The binder covers a largely hydrophobic patch on a scorpion-toxin-type knottin from Lupinus, where the end of a helix and the following loop lie beside strands bearing leucine and tyrosine side chains. Polar and charged residues line the edge of this patch. The binder is a 126-residue nanobody, numbered sequentially along the chain and not by an antibody scheme. All structures and effects described here are computed, and none has been confirmed by experiment.

Target sequence: MAEAFVKKMTLFIVVTLLVWKIQPAECNALNYPLSPCSQPDCMDNCKRILRELYIIGFCANISSCICIYI

Starting nanobody: QVQLQESGGGLVQAGGSLRLSCAASGSLFSNSFSGWYRQAPGKEREFVAGINSNGNTNYADSVKGRFTISRDNAKNTVYLQMNSLKPEDTAVYYCAVGQFDPDSRLFSNEGAYQYWGQGTQVTVSS

Folding the sequences together gives this model.
Amino acid sequence: MAEAFVKKMTLFIVVTLLVWKIQPAECNALNYPLSPCSQPDCMDNCKRILRELYIIGFCANISSCICIYI
Amino acid sequence: QVQLQESGGGLVQAGGSLRLSCAASGSLFSNSFSGWYRQAPGKEREFVAGINSNGNTNYADSVKGRFTISRDNAKNTVYLQMNSLKPEDTAVYYCAVGQFDPDSRLFSNEGAYQYWGQGTQVTVSS
């Protein structure tokens, strides 16, 4: 009984600590010059440049595409 | 627009050295990164080396310790010093440039480069 309780509490603590470490708190950004910038073109360029690191792309203005990545 | 011209290729004996140059027009190296790629006959083009505006570099494992990338911002030129050349280094070498300041992980992403040279042949005889 006491051993099973300790085992469950230990697992809960370990899982909770792992969730904290998995938090997506840090993203990187780059400014890709793109003129004219459209949302579809910005996203396509960000995906091409970043591949598996890609998160999202959006136009900051008519000449600037912001890529967010891991 | 940026135009790139490679030079310094040729025929060399195994164990020899070559220095490739990539001259760029325009304001290439302000907020930019450069790379060297190579393509042997019947193979896909592969990353060799990259360098950004801060001088951070990255190399393919197959060339580490033998090849050195460098840049001269005053001359708008990127260099690849190739030492201890092997027949396996035989390829067309391409210079490439991207006009942004990336994380070094991006140097090996072929799609990150916006401008490409026409290539220079390097042949290493055994």

The starting design, which is the first baseline, binds in the model through CDR3. Its F100 rests against target L30, Y32 and I49, with Q114 also on Y32. Binder D103, R105 and L106 meet target Y69, L53 and L50, respectively. R105 and N109 hydrogen-bond to the target backbone at I70 and I49, and the backbone of G111 bonds to target R48.

The first variant, F100L/L106N/N109Y, decreases predicted affinity. The model cannot place it reliably, so its new contacts are unknown. It removes the aromatic ring from target L30, Y32 and I49, puts a polar amide beside L50 and replaces the side chain that bonds to I49, and any of these could contribute.

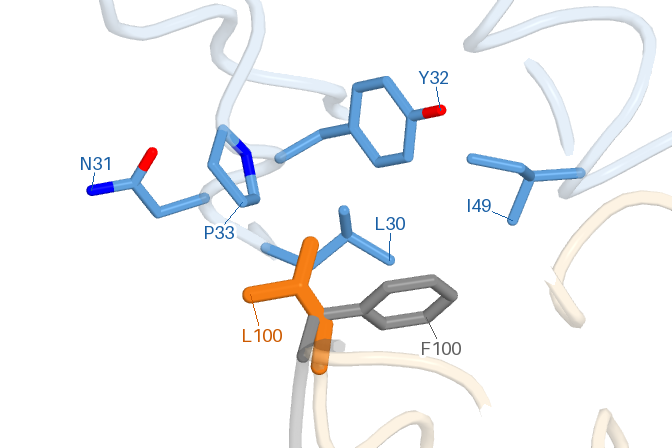
F100L, overlaid on the baseline pose near target L30, Y32 and I49, with the old side chain gray, the new one orange and target residues blue. Dashes in these pictures mark polar contacts in a single prediction; a bond that most other predictions lack is treated as absent in the text.

L106F leaves predicted binding essentially unchanged. Leucine contacts target L50, whereas phenylalanine also reaches L53 and Y69, and binder N109 gains a hydrogen bond to R51. The site appears to accept a larger hydrophobic group without rewarding it, and leucine is retained.

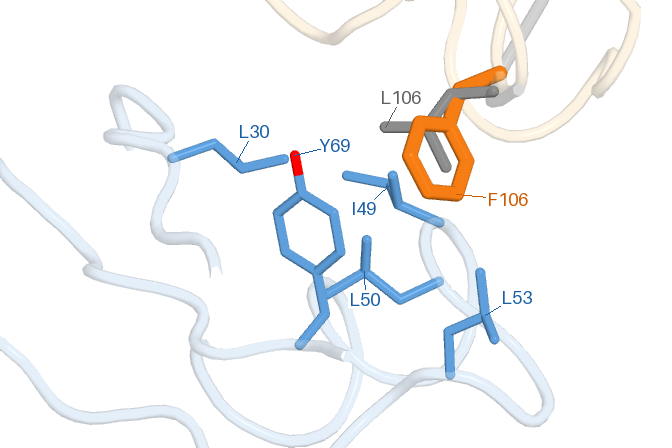
L106F with target L50, L53 and Y69.

F100H/L106Y/A112S is less likely to bind, by the model, and has no dependable pose. F100 and L106 lie on hydrophobic target residues, and A112 grazes R48 and I49. Each replacement adds polarity, which may suit this surface poorly.

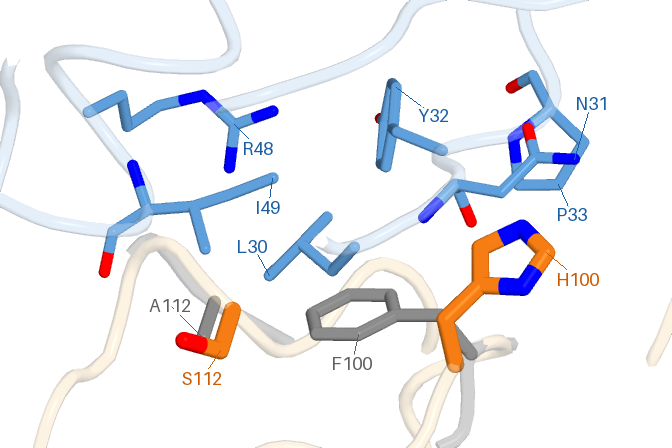
F100H and A112S, overlaid on the baseline pose near target L30, Y32, R48 and I49.

R105N/G111R is predicted to destabilize the complex, and its placement is uncertain. Asparagine may be too short to reproduce the contacts of R105 with target L53 and I70. Arginine at 111 adds bulk and positive charge where the glycine backbone approaches target R48.

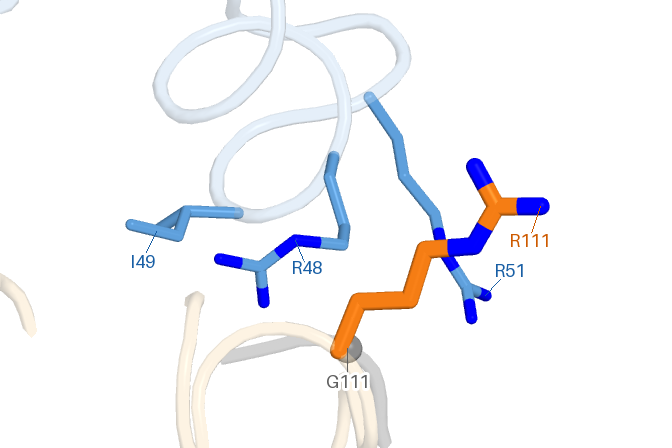
G111R, overlaid on the baseline pose near target R48, I49 and R51.

With D103I/A112S, predicted binding is reduced. Binder D103 lies against target Y69 and A112 sits at the fringe of R48 and I49, but no reliable arrangement emerges for their replacements. The contacts therefore do not explain the loss.

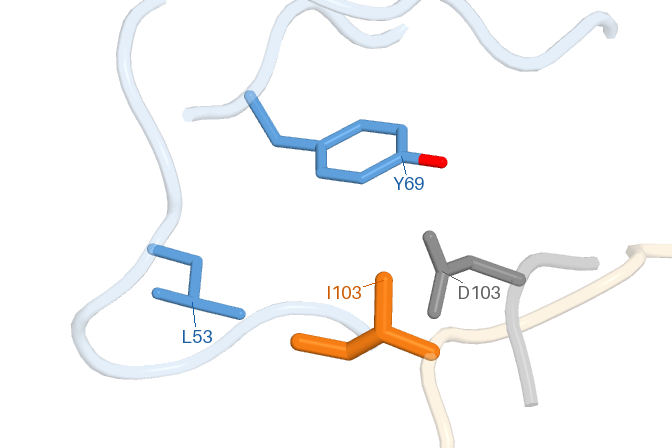
D103I with target L53 and Y69.

Q99M/R105L/L106H is expected to be a weaker binder, again without a settled pose. Q99 only brushes target P33, so the other mutations are likelier causes. Leucine at 105 has no side-chain donor for the I70 backbone, and histidine at 106 is a more polar partner for L50.

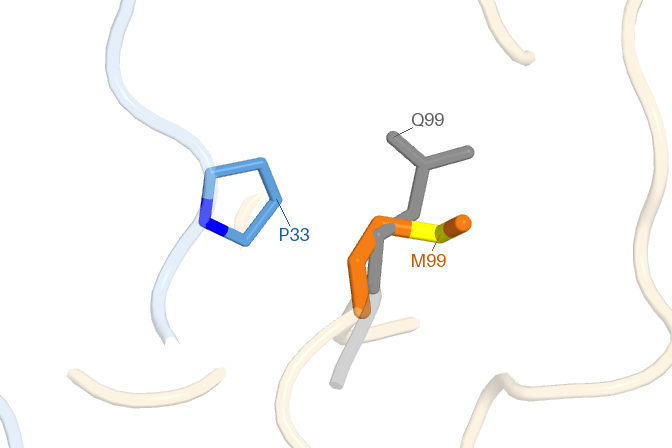
Q99M, overlaid on the baseline pose near target P33.

Predicted affinity decreases for E110Y/G111I, whose binding mode is unresolved. E110 has no persistent target contact, while G111 bonds to target R48 through its backbone. A branched side chain could crowd that approach or restrict a loop conformation that glycine allows.

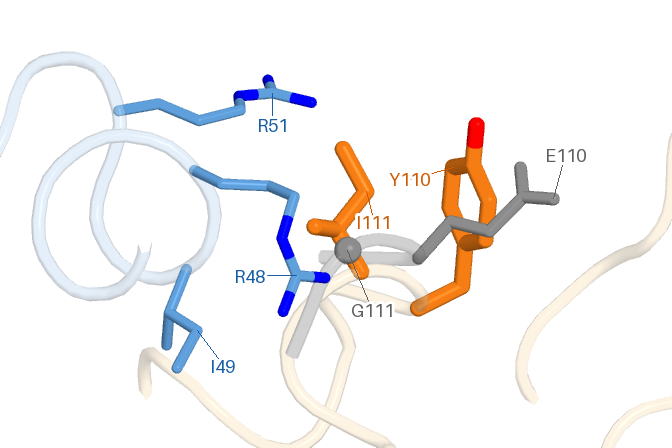
G111I and E110Y with target R48, I49 and R51.

F100I/L106N/E110I also reduces predicted binding, and the model finds no consistent placement. Like the first variant, it removes the ring facing target L30, Y32 and I49 and sets asparagine beside L50. These shared features are plausible causes, although neither is tested alone.

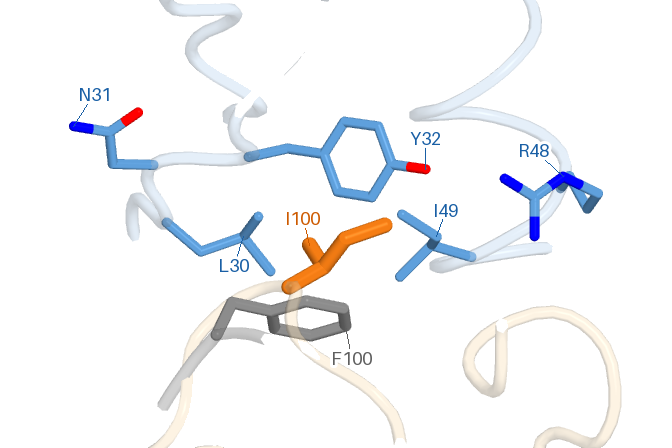
F100I, overlaid on the baseline pose near target L30, Y32 and I49.

By the model, D103Q/Q114S is less likely to bind. The original residues each lean on a target tyrosine, D103 on Y69 and Q114 on Y32. Serine may fall short of Y32, but the pose is too uncertain to show this.

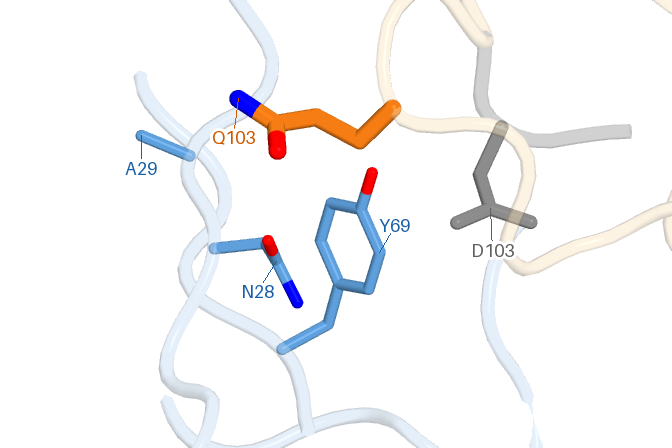
D103Q with target N28, A29 and Y69.

R105G/G111V/A112I is predicted to destabilize the complex and yields no trustworthy pose. It deletes the side chain that reaches target L53 and I70 and adds branched residues next to R48 and I49. Lost contacts and crowding are both possible explanations.

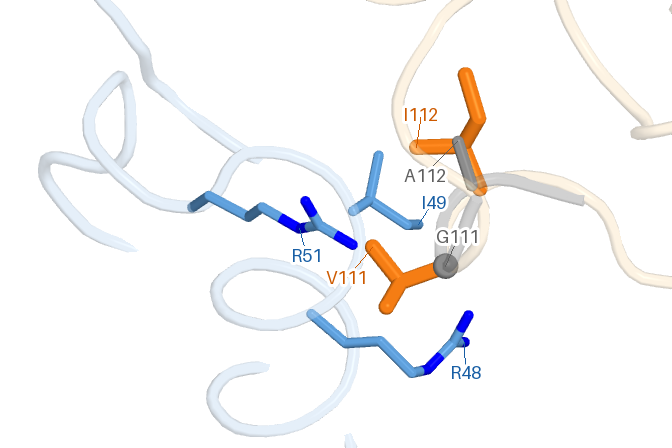
G111V and A112I, overlaid on the baseline pose near target R48, I49 and R51.

F100Y increases predicted affinity. Tyrosine keeps the contacts of phenylalanine with target L30, Y32 and I49 and extends to P33. No hydrogen bond appears for the added hydroxyl, so the benefit probably comes from fuller coverage of the patch. This variant becomes the baseline.

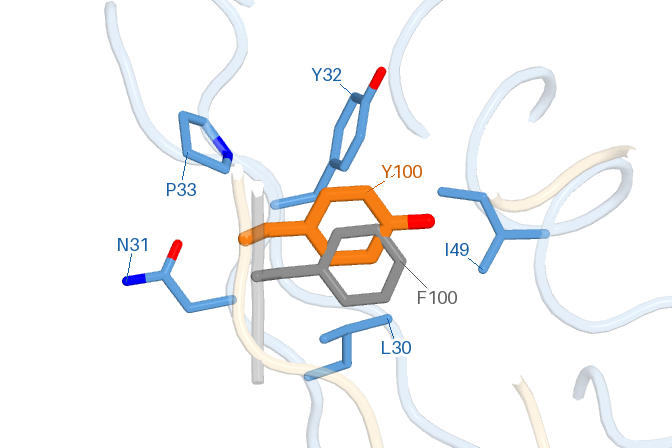
F100Y with target L30, Y32, P33 and I49.

Y100F/D101E is expected to be a weaker binder than the new baseline. The reversion loses target P33, consistent with the preceding result. E101 makes marginal contact with L30, where D101 has none that lasts, and contacts gained by binder R105 with L53 and Q114 with Y32 do not compensate.

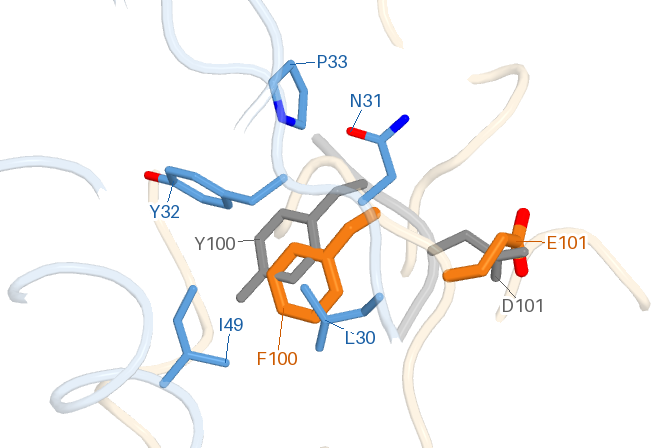
Y100F and D101E with target L30, Y32, P33 and I49.

S108Y reduces predicted binding. Neither serine nor tyrosine engages the target steadily, and binder Q114 even gains contact with target Y32. The contacts do not account for this result, though an effect on the shape of CDR3 is possible.

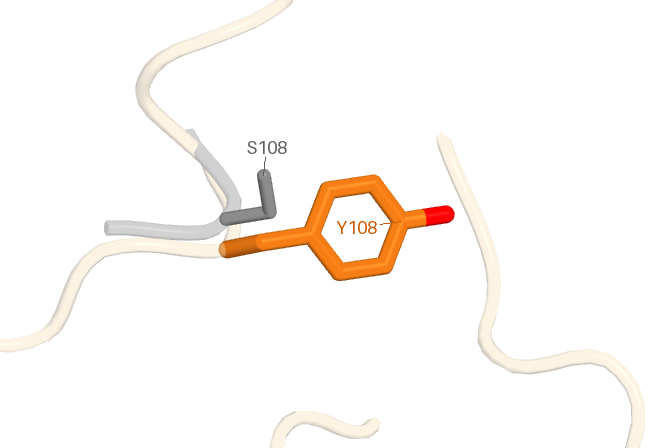
S108Y, with no target residue close enough to be drawn.

N31D/D103P/N109L is predicted to stabilize the complex. Binder position 31, in CDR1, stays clear of the target, and P103 only skims target L30 and Y69, loosening the contact D103 makes with Y69. L109 gives up the asparagine's hydrogen bonds to the R48 and I49 backbone and its contact with R51, settling instead on L50. Binder L106 also gains L30 and Y69. Added hydrophobic contact and a loop stiffened by proline may outweigh the lost bonds, but the contributions cannot be separated. All three mutations enter the baseline.

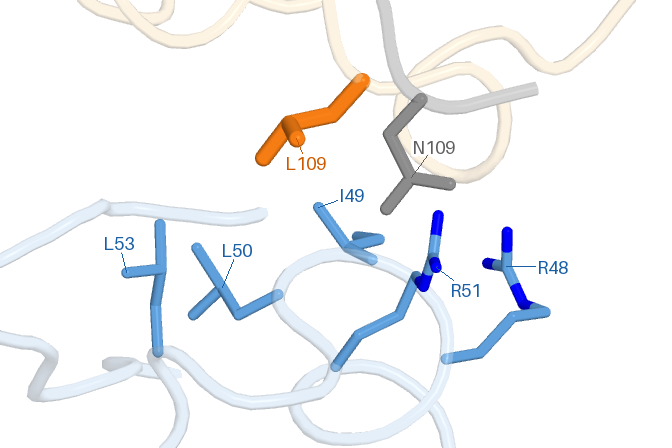
N109L with target R48, I49, L50, R51 and L53.

For Y100H/P102E/L106I, predicted affinity decreases sharply, and no reliable pose remains. In the baseline, Y100 covers target L30, Y32 and P33, P102 grazes L30, and L106 spans L30, L50 and Y69. Every mutated residue thus borders L30, where a more polar ring, a new charge and altered branching could together disrupt the hydrophobic fit.

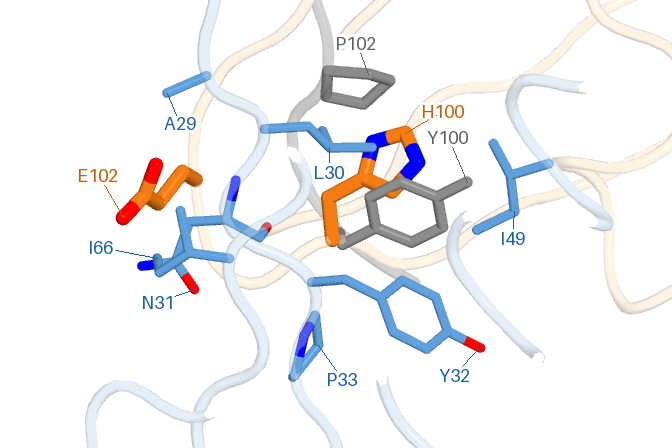
Y100H and P102E, overlaid on the baseline pose near target L30, Y32 and P33.

P102L/L109Y greatly improves predicted binding, and both mutations are kept. L102 rests firmly on target L30, which proline only grazes. Y109 retains the leucine's contact with L50, extends across R51, E52 and L53, and hydrogen-bonds to E52. Binder L106 loses L30, and Q114 loses a hydrogen bond to Y32. Tyrosine seems suited to this mixed surface, offering a ring to the leucines and a polar group to the charged loop, although its share of the gain is not isolated. Its presence in the first variant suggests that the accompanying mutations or the different background caused that loss.

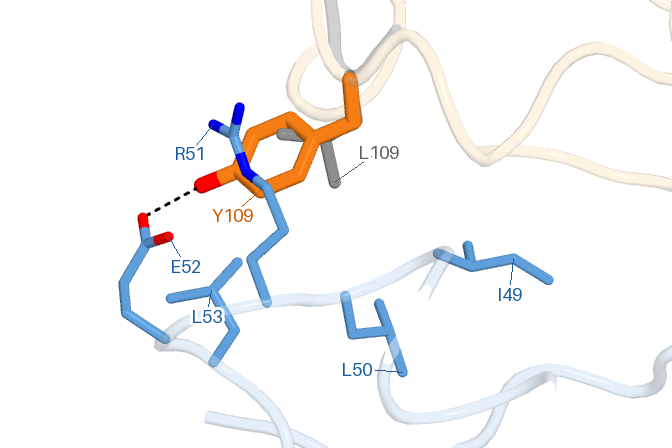
L109Y with target L50, R51, E52 and L53.

This variant, N31D/F100Y/P102L/D103P/N109Y relative to the start, is the best overall. It is expected to be a much stronger binder than the starting design, with a moderately confident predicted interface.

Final nanobody: QVQLQESGGGLVQAGGSLRLSCAASGSLFSDSFSGWYRQAPGKEREFVAGINSNGNTNYADSVKGRFTISRDNAKNTVYLQMNSLKPEDTAVYYCAVGQYDLPSRLFSYEGAYQYWGQGTQVTVSS

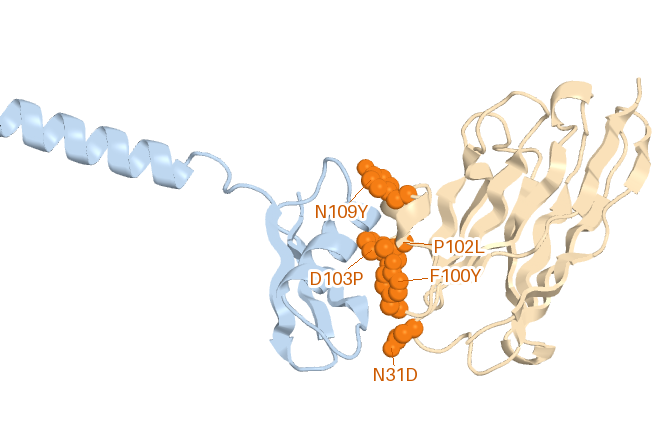
The final complex, with the target pale blue, the binder pale orange and side chains that differ from the start as orange spheres.

The predictions favor a CDR3 that covers the hydrophobic patch with a tyrosine on either side. Binder Y100 lies over target L30, Y32 and P33, and its advantage over phenylalanine is the only gain traced to a single mutation. Y109 covers target L50 through L53 and bonds to E52. Between them, the favored design has leucine at 102 against L30 and a hydrophobic residue at 106 against Y69, where phenylalanine matches leucine in the starting background. It also keeps R105, which lies on Y69 and bonds to the I70 backbone, and G111, whose backbone bonds to R48.

The predictions argue against bulk at 108 and, less directly, against aliphatic residues or histidine at 100, polar residues at 106, glutamate at 102, shorter side chains at 105 and any side chain at 111. Apart from S108Y, these cautions come from combined mutations, so they do not establish the cost of any single one.